Biochemist: The target is a NUDIX domain-containing protein from Candidatus Saccharibacteria: MIAGNIIHKKSAGGIVYSSGKFLTLHVTKYGEVVFPKGTIELGETPEQAAVREIAEETGYRVRIKVPLGKVSYEFDEDDGNRYRKTVHYYLFGLIDENEQPKPNREDHENDEGIENLWLSFDDAVTRLTHNESKEKLQKAAGLLNDD

The starting design is a 70-residue minibinder: MTEKRFMEFFKFLNQAEDAMDALAEAGISKADQRGLQQLWDQMAVALFKRNEAATDRVKGLIIREIRRLQ

The predicted pose of the binder on its target:
């Protein structure tokens, strides 16, 4: 008997770079530092979802620079199913570097103490919670430093 | 490079990554997976630098390699 199907969960987000710094989110309730990302909705492309999620979570309007590729990982849940989560990453710049951000965060996000955190490369390497985030940061930094 | 061309290449990179995942699921060799990834990365670099000719050339290489591996 084959136990459960693999269920795919898809998210998109990215790395916003401006003036030598990278945009992250500090989730103070859990002590985590992450890049903005969220679920891709039906009918959205991954890049549309990333732009929307960045605007919602951070309040910044962004312009796509290049794809950074996907990260996938699998995990099992108590429902007997195996899940594969894929996160699409993109590199972004700000549309307007002088615009004050006005995030449209959900109530549970406000309860978690989510705040924008602009970090240098060195600080982001140290503080990002997840290795896949660090890997995408390294890729973005490589592109930005190549000139 | 025009905005229209940029977005066409951008969309292609996303679609190519889906095809590469399907090929990996179908069991192509790790060497072939690395080769495709290297081409994908080269195209992304060319696109980031707005080098239209290089971007288009590597796109062609990716298409040819995907067809060979299918």
């Amino acid at each position: 008997m084959i136990a459960g199907n693999i269920i795919h969960k898809k998210s998109a987000g990215g790395i916003v770079y401006s003036s030598g710094k990278f945009l992250t989110l500090h989730v103070t309730k859990y002590g985590e530092v992450v890049f903005p990302k969220g679920t891709i909705e039906l009918g959205e492309t991954p890049e549309q979802a990333a732009v929307r999620e960045i605007a919602e979570e951070t309040g910044y309007r962004v312009r796509i620079k290049v794809p950074l590729g996907k990260v996938s990982y699998e995990f099992d849940e108590d429902d007997g199913n195996r899940y594969r989560k894929t996160v699409h990453y993109y590199l972004f710049g700000l549309i307007d570097e002088n615009e004050q951000p006005k995030p449209n965060r959900e109530d549970h996000e406000n309860d978690e103490g989510i705040e924008n955190l602009w970090l240098s490369f060195d600080d982001a390497v140290t503080r990002l919670t997840h290795n896949e985030s660090k890997e995408k940061l390294q890729k973005a930094a490589g592109l930005l430093n190549d000139d | 490079m025009t905005e229209k061309r940029f977005m066409e290449f951008f969309k292609f990179l996303n679609q190519a990554e889906d095809a590469m995942d399907a090929l990996a699921e179908a069991g192509i060799s790790k060497a072939d997976q690395r080769g495709l990834q290297q081409l994908w990365d080269q195209m992304a670099v060319a696109l980031f630098k707005r080098n239209e000719a290089a971007t288009d050339r590597v796109k062609g290489l990716i298409i040819r390699e995907i067809r060979r591996l299918q």

How does it sit?

Structural biologist: Two helices meet the target. From the first, Phe10 and Leu13 cover the surface around target Pro67, while Glu17, Asp18 and Asp21 engage target Lys70. From the second, Trp40 rests on target Pro67, Leu68 and Gly69, and Phe48 bridges target Val66 and Leu143. All structures and binding effects here come from computation, not measurement. We compare each mutant with the baseline, the best design so far.

Biochemist: What do Phe10Tyr and Glu25Tyr do together?

Structural biologist: The mutant is predicted to bind worse. Tyr10 hydrogen-bonds to target Glu47 but leaves target Tyr90, which also loses its hydrogen bond with binder Asn14. Tyr25 gives up a salt bridge to target Arg84. Either mutation could be responsible.

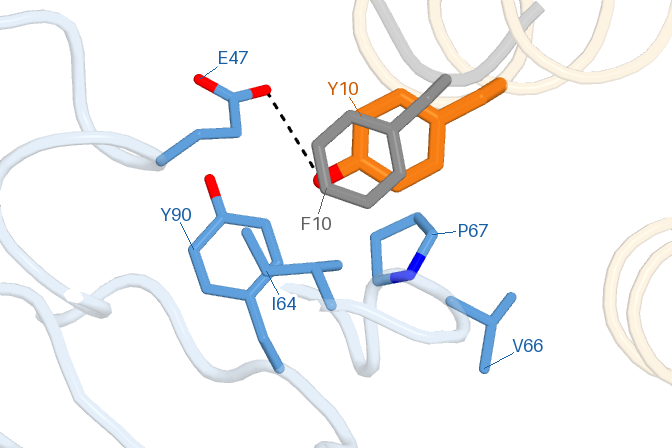
Phe10Tyr near target Glu47, Pro67 and Tyr90, with the old side chain gray, the new one orange and target residues blue. The close-ups each come from a single predicted structure, whose polar contacts are dashed; the description keeps to bonds found in a majority of the models.

Biochemist: And Trp40Tyr with Val45Ser, in the second helix?

Structural biologist: Predicted binding is weaker. Tyr40 only grazes the target's Pro67 and Gly69, where tryptophan lay snugly, and polar Ser45 largely loses valine's contact with target Leu143. Both reduce nonpolar coverage, a plausible cause.

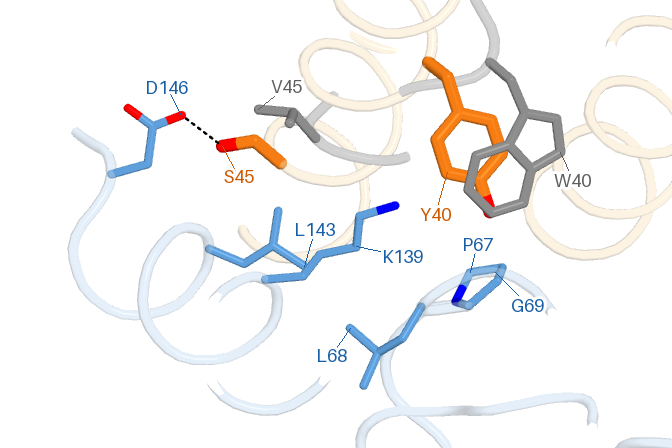
Trp40Tyr and Val45Ser beside target Pro67, Gly69 and Leu143.

Biochemist: What about Glu25Lys plus Asp41Thr?

Structural biologist: That is a large predicted loss, and the binder cannot be placed reliably. The original acids paired with target Arg84 and Lys139, respectively. Neither replacement can form those salt bridges, and Lys25 might repel the arginine.

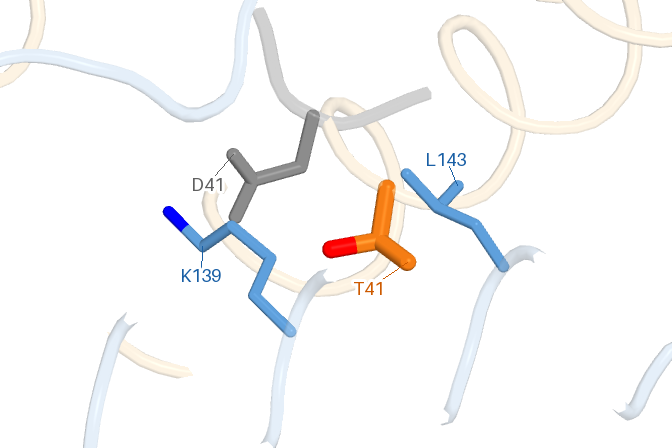
Asp41Thr with target Lys139 and Leu143.

Biochemist: How does Gln37Asn fare?

Structural biologist: It is predicted to be tolerated, with little change, so the baseline stays. Gln37 only brushes target Lys139, and the shorter asparagine makes no lasting contact. There seems little to lose here.

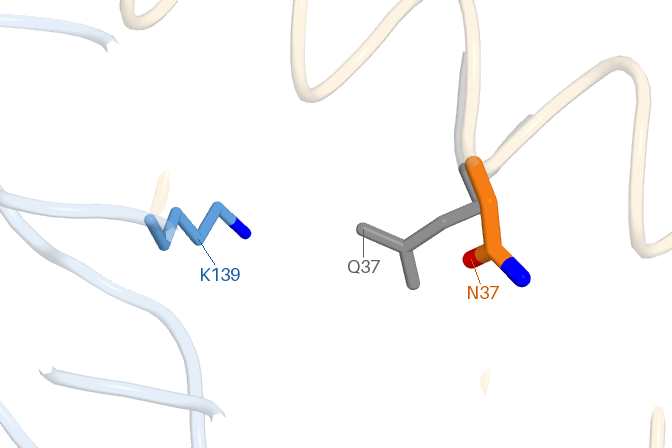
Gln37Asn beside target Lys139.

Biochemist: Suppose Phe10Tyr is paired with Ala44Asp?

Structural biologist: This mutant is expected to be a far weaker binder, with no dependable position on the target. Ala44 sits just off target Val66 and Pro67, so aspartate may force a charge into nonpolar surroundings, though its effect cannot be separated from Tyr10's.

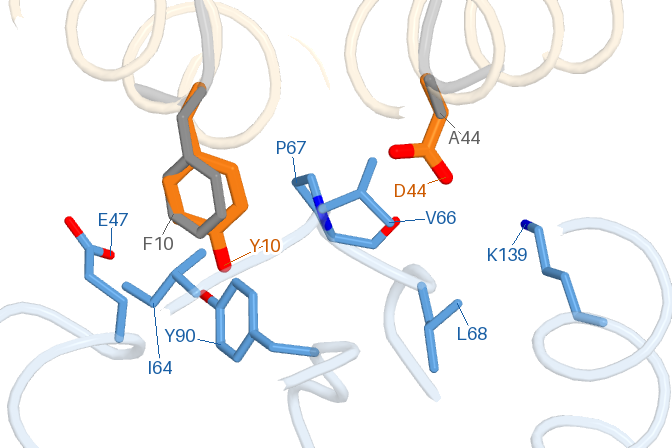
Phe10Tyr and Ala44Asp, overlaid on the baseline's pose, near target Glu47, Val66 and Pro67.

Biochemist: And Phe10Trp with Lys49Asn?

Structural biologist: The pair is predicted to be severely damaging, and the binding arrangement is uncertain. Tryptophan might crowd the site Phe10 occupies between target Ile64, Pro67 and Tyr90, while asparagine cannot keep Lys49's salt bridge to target Asp146.

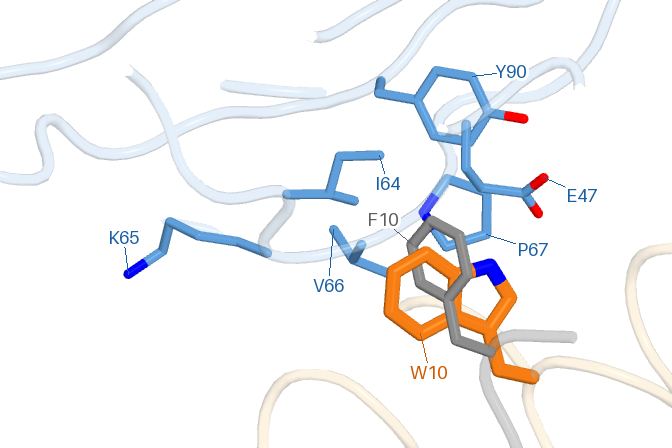
Phe10Trp among target Ile64, Pro67 and Tyr90.

Biochemist: What happens with Glu17Val?

Structural biologist: It is a predicted loss. Glu17 lies along target Gly69 and hydrogen-bonds to the backbone of target Lys70. Valine still touches that lysine, but is short and has no polar tip, which probably explains the cost.

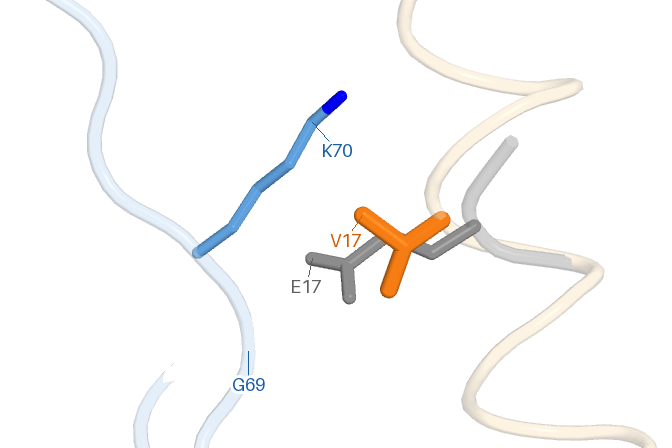
Glu17Val beside target Gly69 and Lys70.

Biochemist: How about Phe6His with Glu17Gln?

Structural biologist: Predicted binding is weaker. His6, like Phe6, only skims target Lys65. Gln17 contacts target Lys70 but loses the backbone hydrogen bond, and binder Asn14 loses its bond to target Tyr90. Neutral glutamine may be a poorer acceptor than glutamate, though His6 could share the blame.

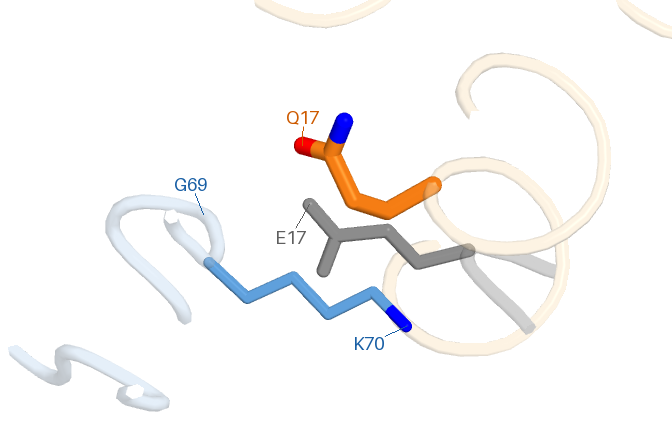
Glu17Gln beside target Gly69 and Lys70.

Biochemist: What does Trp40Tyr do alone?

Structural biologist: It is predicted to bind much worse. Tyrosine leaves target Leu68 and hardly reaches target Pro67 and Gly69, suggesting that this stretch needs tryptophan's broad double ring. The contacts do not explain why the predicted loss is milder when Val45Ser accompanies it.

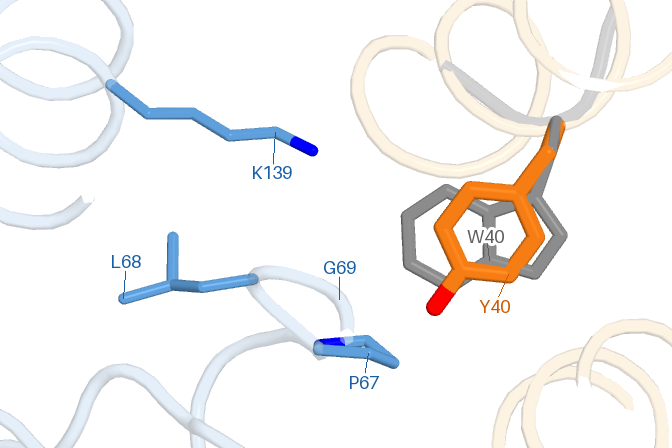
Trp40Tyr over target Pro67, Leu68 and Gly69.

Biochemist: And Asn14Arg together with Phe48Leu?

Structural biologist: This is a predicted gain, and both mutations enter the baseline. Arg14 replaces hydrogen bonds to target Glu47 and Tyr90 with a salt bridge to that glutamate. Leu48 keeps phenylalanine's contacts with target Lys65, Val66, Leu91 and Leu143. Binder Glu17 gains a backbone hydrogen bond to target Gly69, while binder Asp21 and Glu25 lose their salt bridges. The new charge pair and leucine's fit could each contribute.

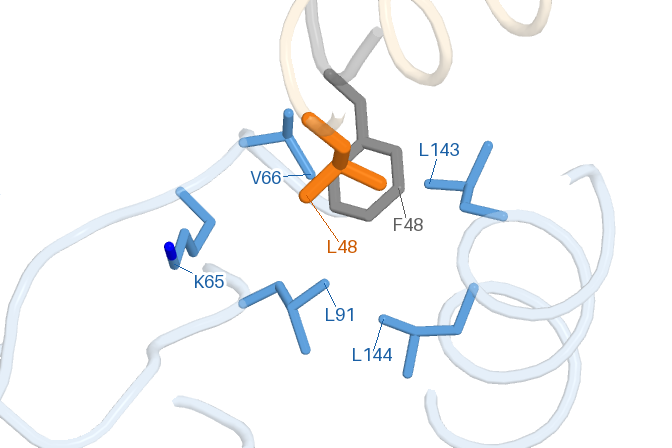
Phe48Leu among target Lys65, Val66, Leu91 and Leu143.

Biochemist: From that baseline, what about Ala44Trp and Lys49Tyr?

Structural biologist: They are predicted to be highly damaging, leaving no trustworthy placement. Ala44 now nestles against target Leu143, where tryptophan may not fit. Tyr49 also removes a positive charge beside target Asp147, so the cause is ambiguous.

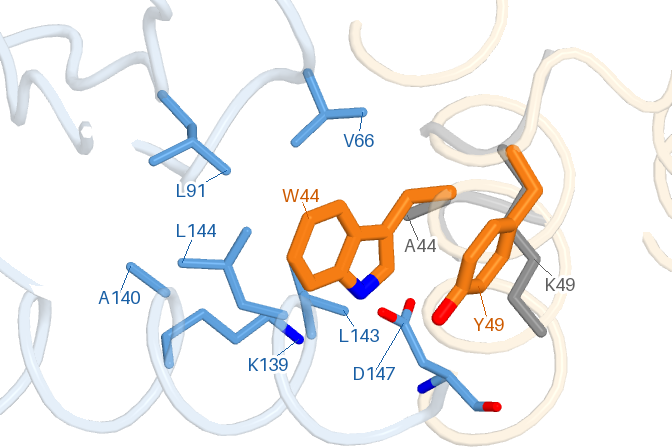
Ala44Trp and Lys49Tyr, overlaid on the baseline's pose, near target Val66, Leu143 and Asp147.

Biochemist: What comes of Leu13Pro?

Structural biologist: Predicted binding is far weaker. Proline still touches target Pro67, but binder Phe6, Phe10 and Arg14 lose some contacts while others form. Proline lacks the amide hydrogen that helices need, so it probably distorts the first helix.

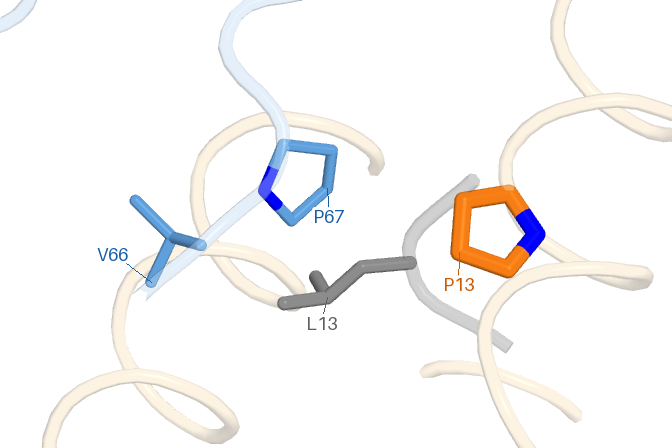
Leu13Pro beside target Val66 and Pro67.

Biochemist: And Glu17Gln combined with Ala44Asn?

Structural biologist: Here there is a large predicted loss, with the binder's position in doubt. Gln17 may sacrifice the hydrogen bond to target Gly69's backbone, and Asn44 would put a larger, polar group against target Leu143. Either or both could matter.

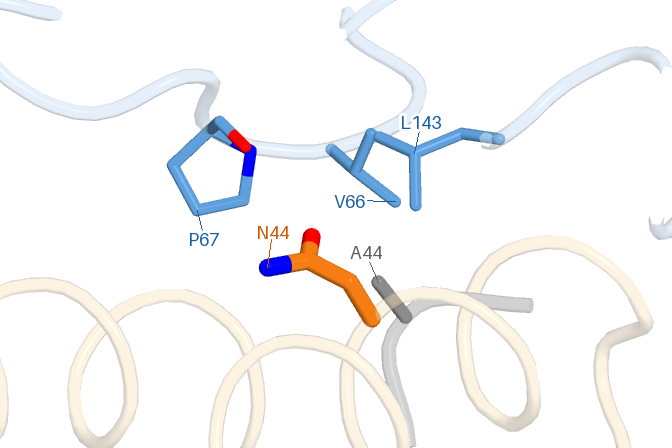
Ala44Asn near target Val66, Pro67 and Leu143.

Biochemist: How does Asp41Leu turn out?

Structural biologist: The mutant is expected to be a much weaker binder. Asp41 forms a salt bridge with target Lys139 and leans on target Leu143; leucine scarcely meets either. Binder Ala44 also loses contact with that target leucine. The charge pair appears to anchor this helix.

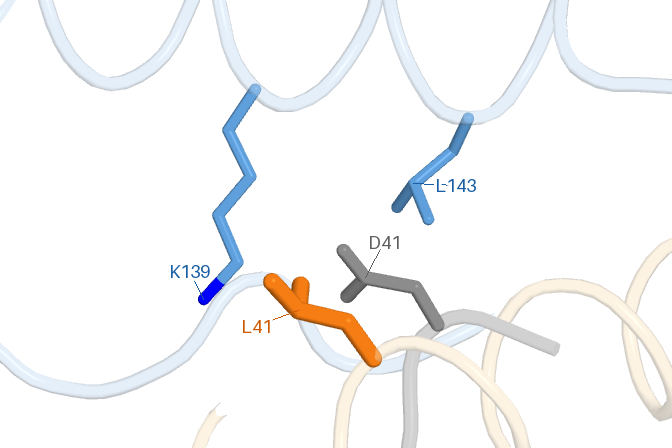
Asp41Leu with target Lys139 and Leu143.

Biochemist: What about Phe6Tyr with Val45Lys?

Structural biologist: The pair is predicted to be advantageous, and both join the baseline. Tyr6 stays against target Lys65 and adds a hydrogen bond to its backbone, while binder Met7 picks up target Ile64. Lys45 retains valine's contact with target Leu143 and forms a salt bridge to target Asp147. Both seem to add polar contacts while preserving packing, so neither gets sole credit.

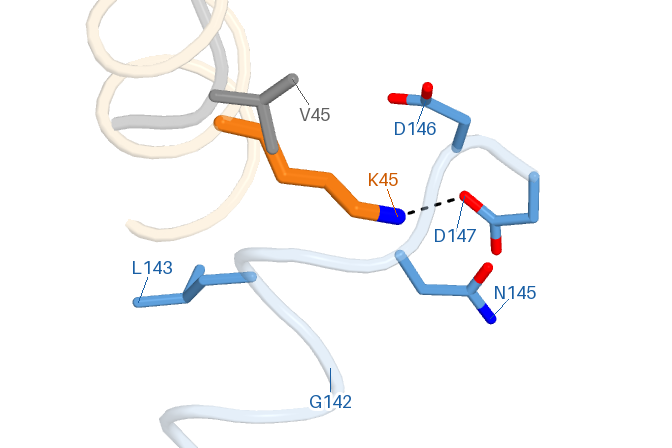
Val45Lys near target Leu143, Asp146 and Asp147.

Biochemist: And Phe10Val on that background?

Structural biologist: It is predicted to bind better and becomes the baseline. Valine keeps target Ile64 and Pro67 but gives up the ring's other contacts. Binder Met7 and Arg14 now lie against target Glu47, and Arg14 also reaches target Pro46. Perhaps the smaller side chain lets its neighbors settle, which would be consistent with the predicted losses of the mutants carrying Tyr10 or Trp10.

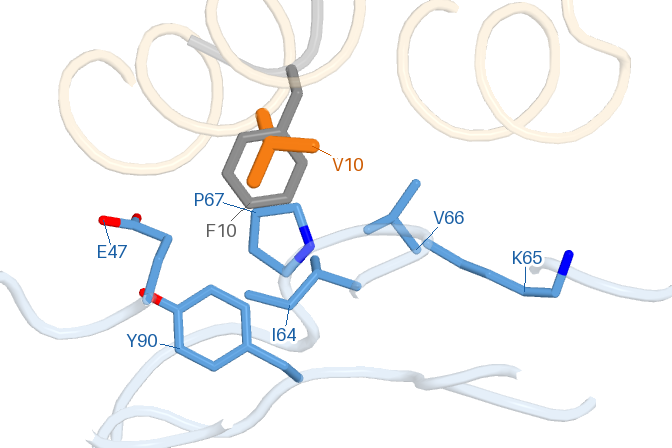
Phe10Val among target Glu47, Ile64, Pro67 and Tyr90.

Biochemist: Which design is best overall?

Structural biologist: The one carrying Phe6Tyr, Phe10Val, Asn14Arg, Val45Lys and Phe48Leu. It is predicted to bind far better than the start, and its modelled interface is confident: MTEKRYMEFVKFLRQAEDAMDALAEAGISKADQRGLQQLWDQMAKALLKRNEAATDRVKGLIIREIRRLQ

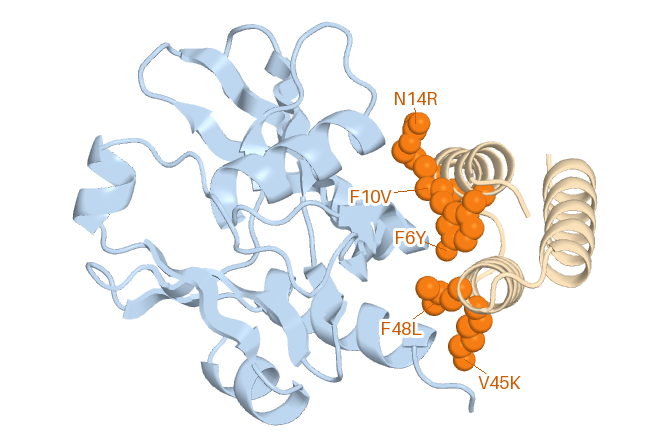
The final complex, with the target pale blue, the binder pale orange and side chains that differ from the start as orange spheres.

Biochemist: So what does this target want from a binder?

Structural biologist: The predictions favor a closely fitted nonpolar center over target Ile64, Val66, Pro67 and Leu143. On the binder, that means compact valine at 10, broad tryptophan at 40, alanine at 44, and leucines at 13, 47 and 48, with Met7 alongside.

Around it, they favor complementary charges: binder Arg14 for target Glu47, binder Asp41 for target Lys139, binder Lys45 for target Asp147, and binder Asp18 and Asp21 for target Lys70. Binder Tyr6 and Glu17 add hydrogen bonds to the target's backbone. Of the changes adopted, only Phe10Val has its predicted benefit shown alone.

They argue against proline at binder position 13, shrinking Trp40, and replacing the acids at 17 or 41 with nonpolar residues. Larger rings at 10 and bulky or polar side chains at 44 also look unfavorable, though that evidence comes only from double mutants.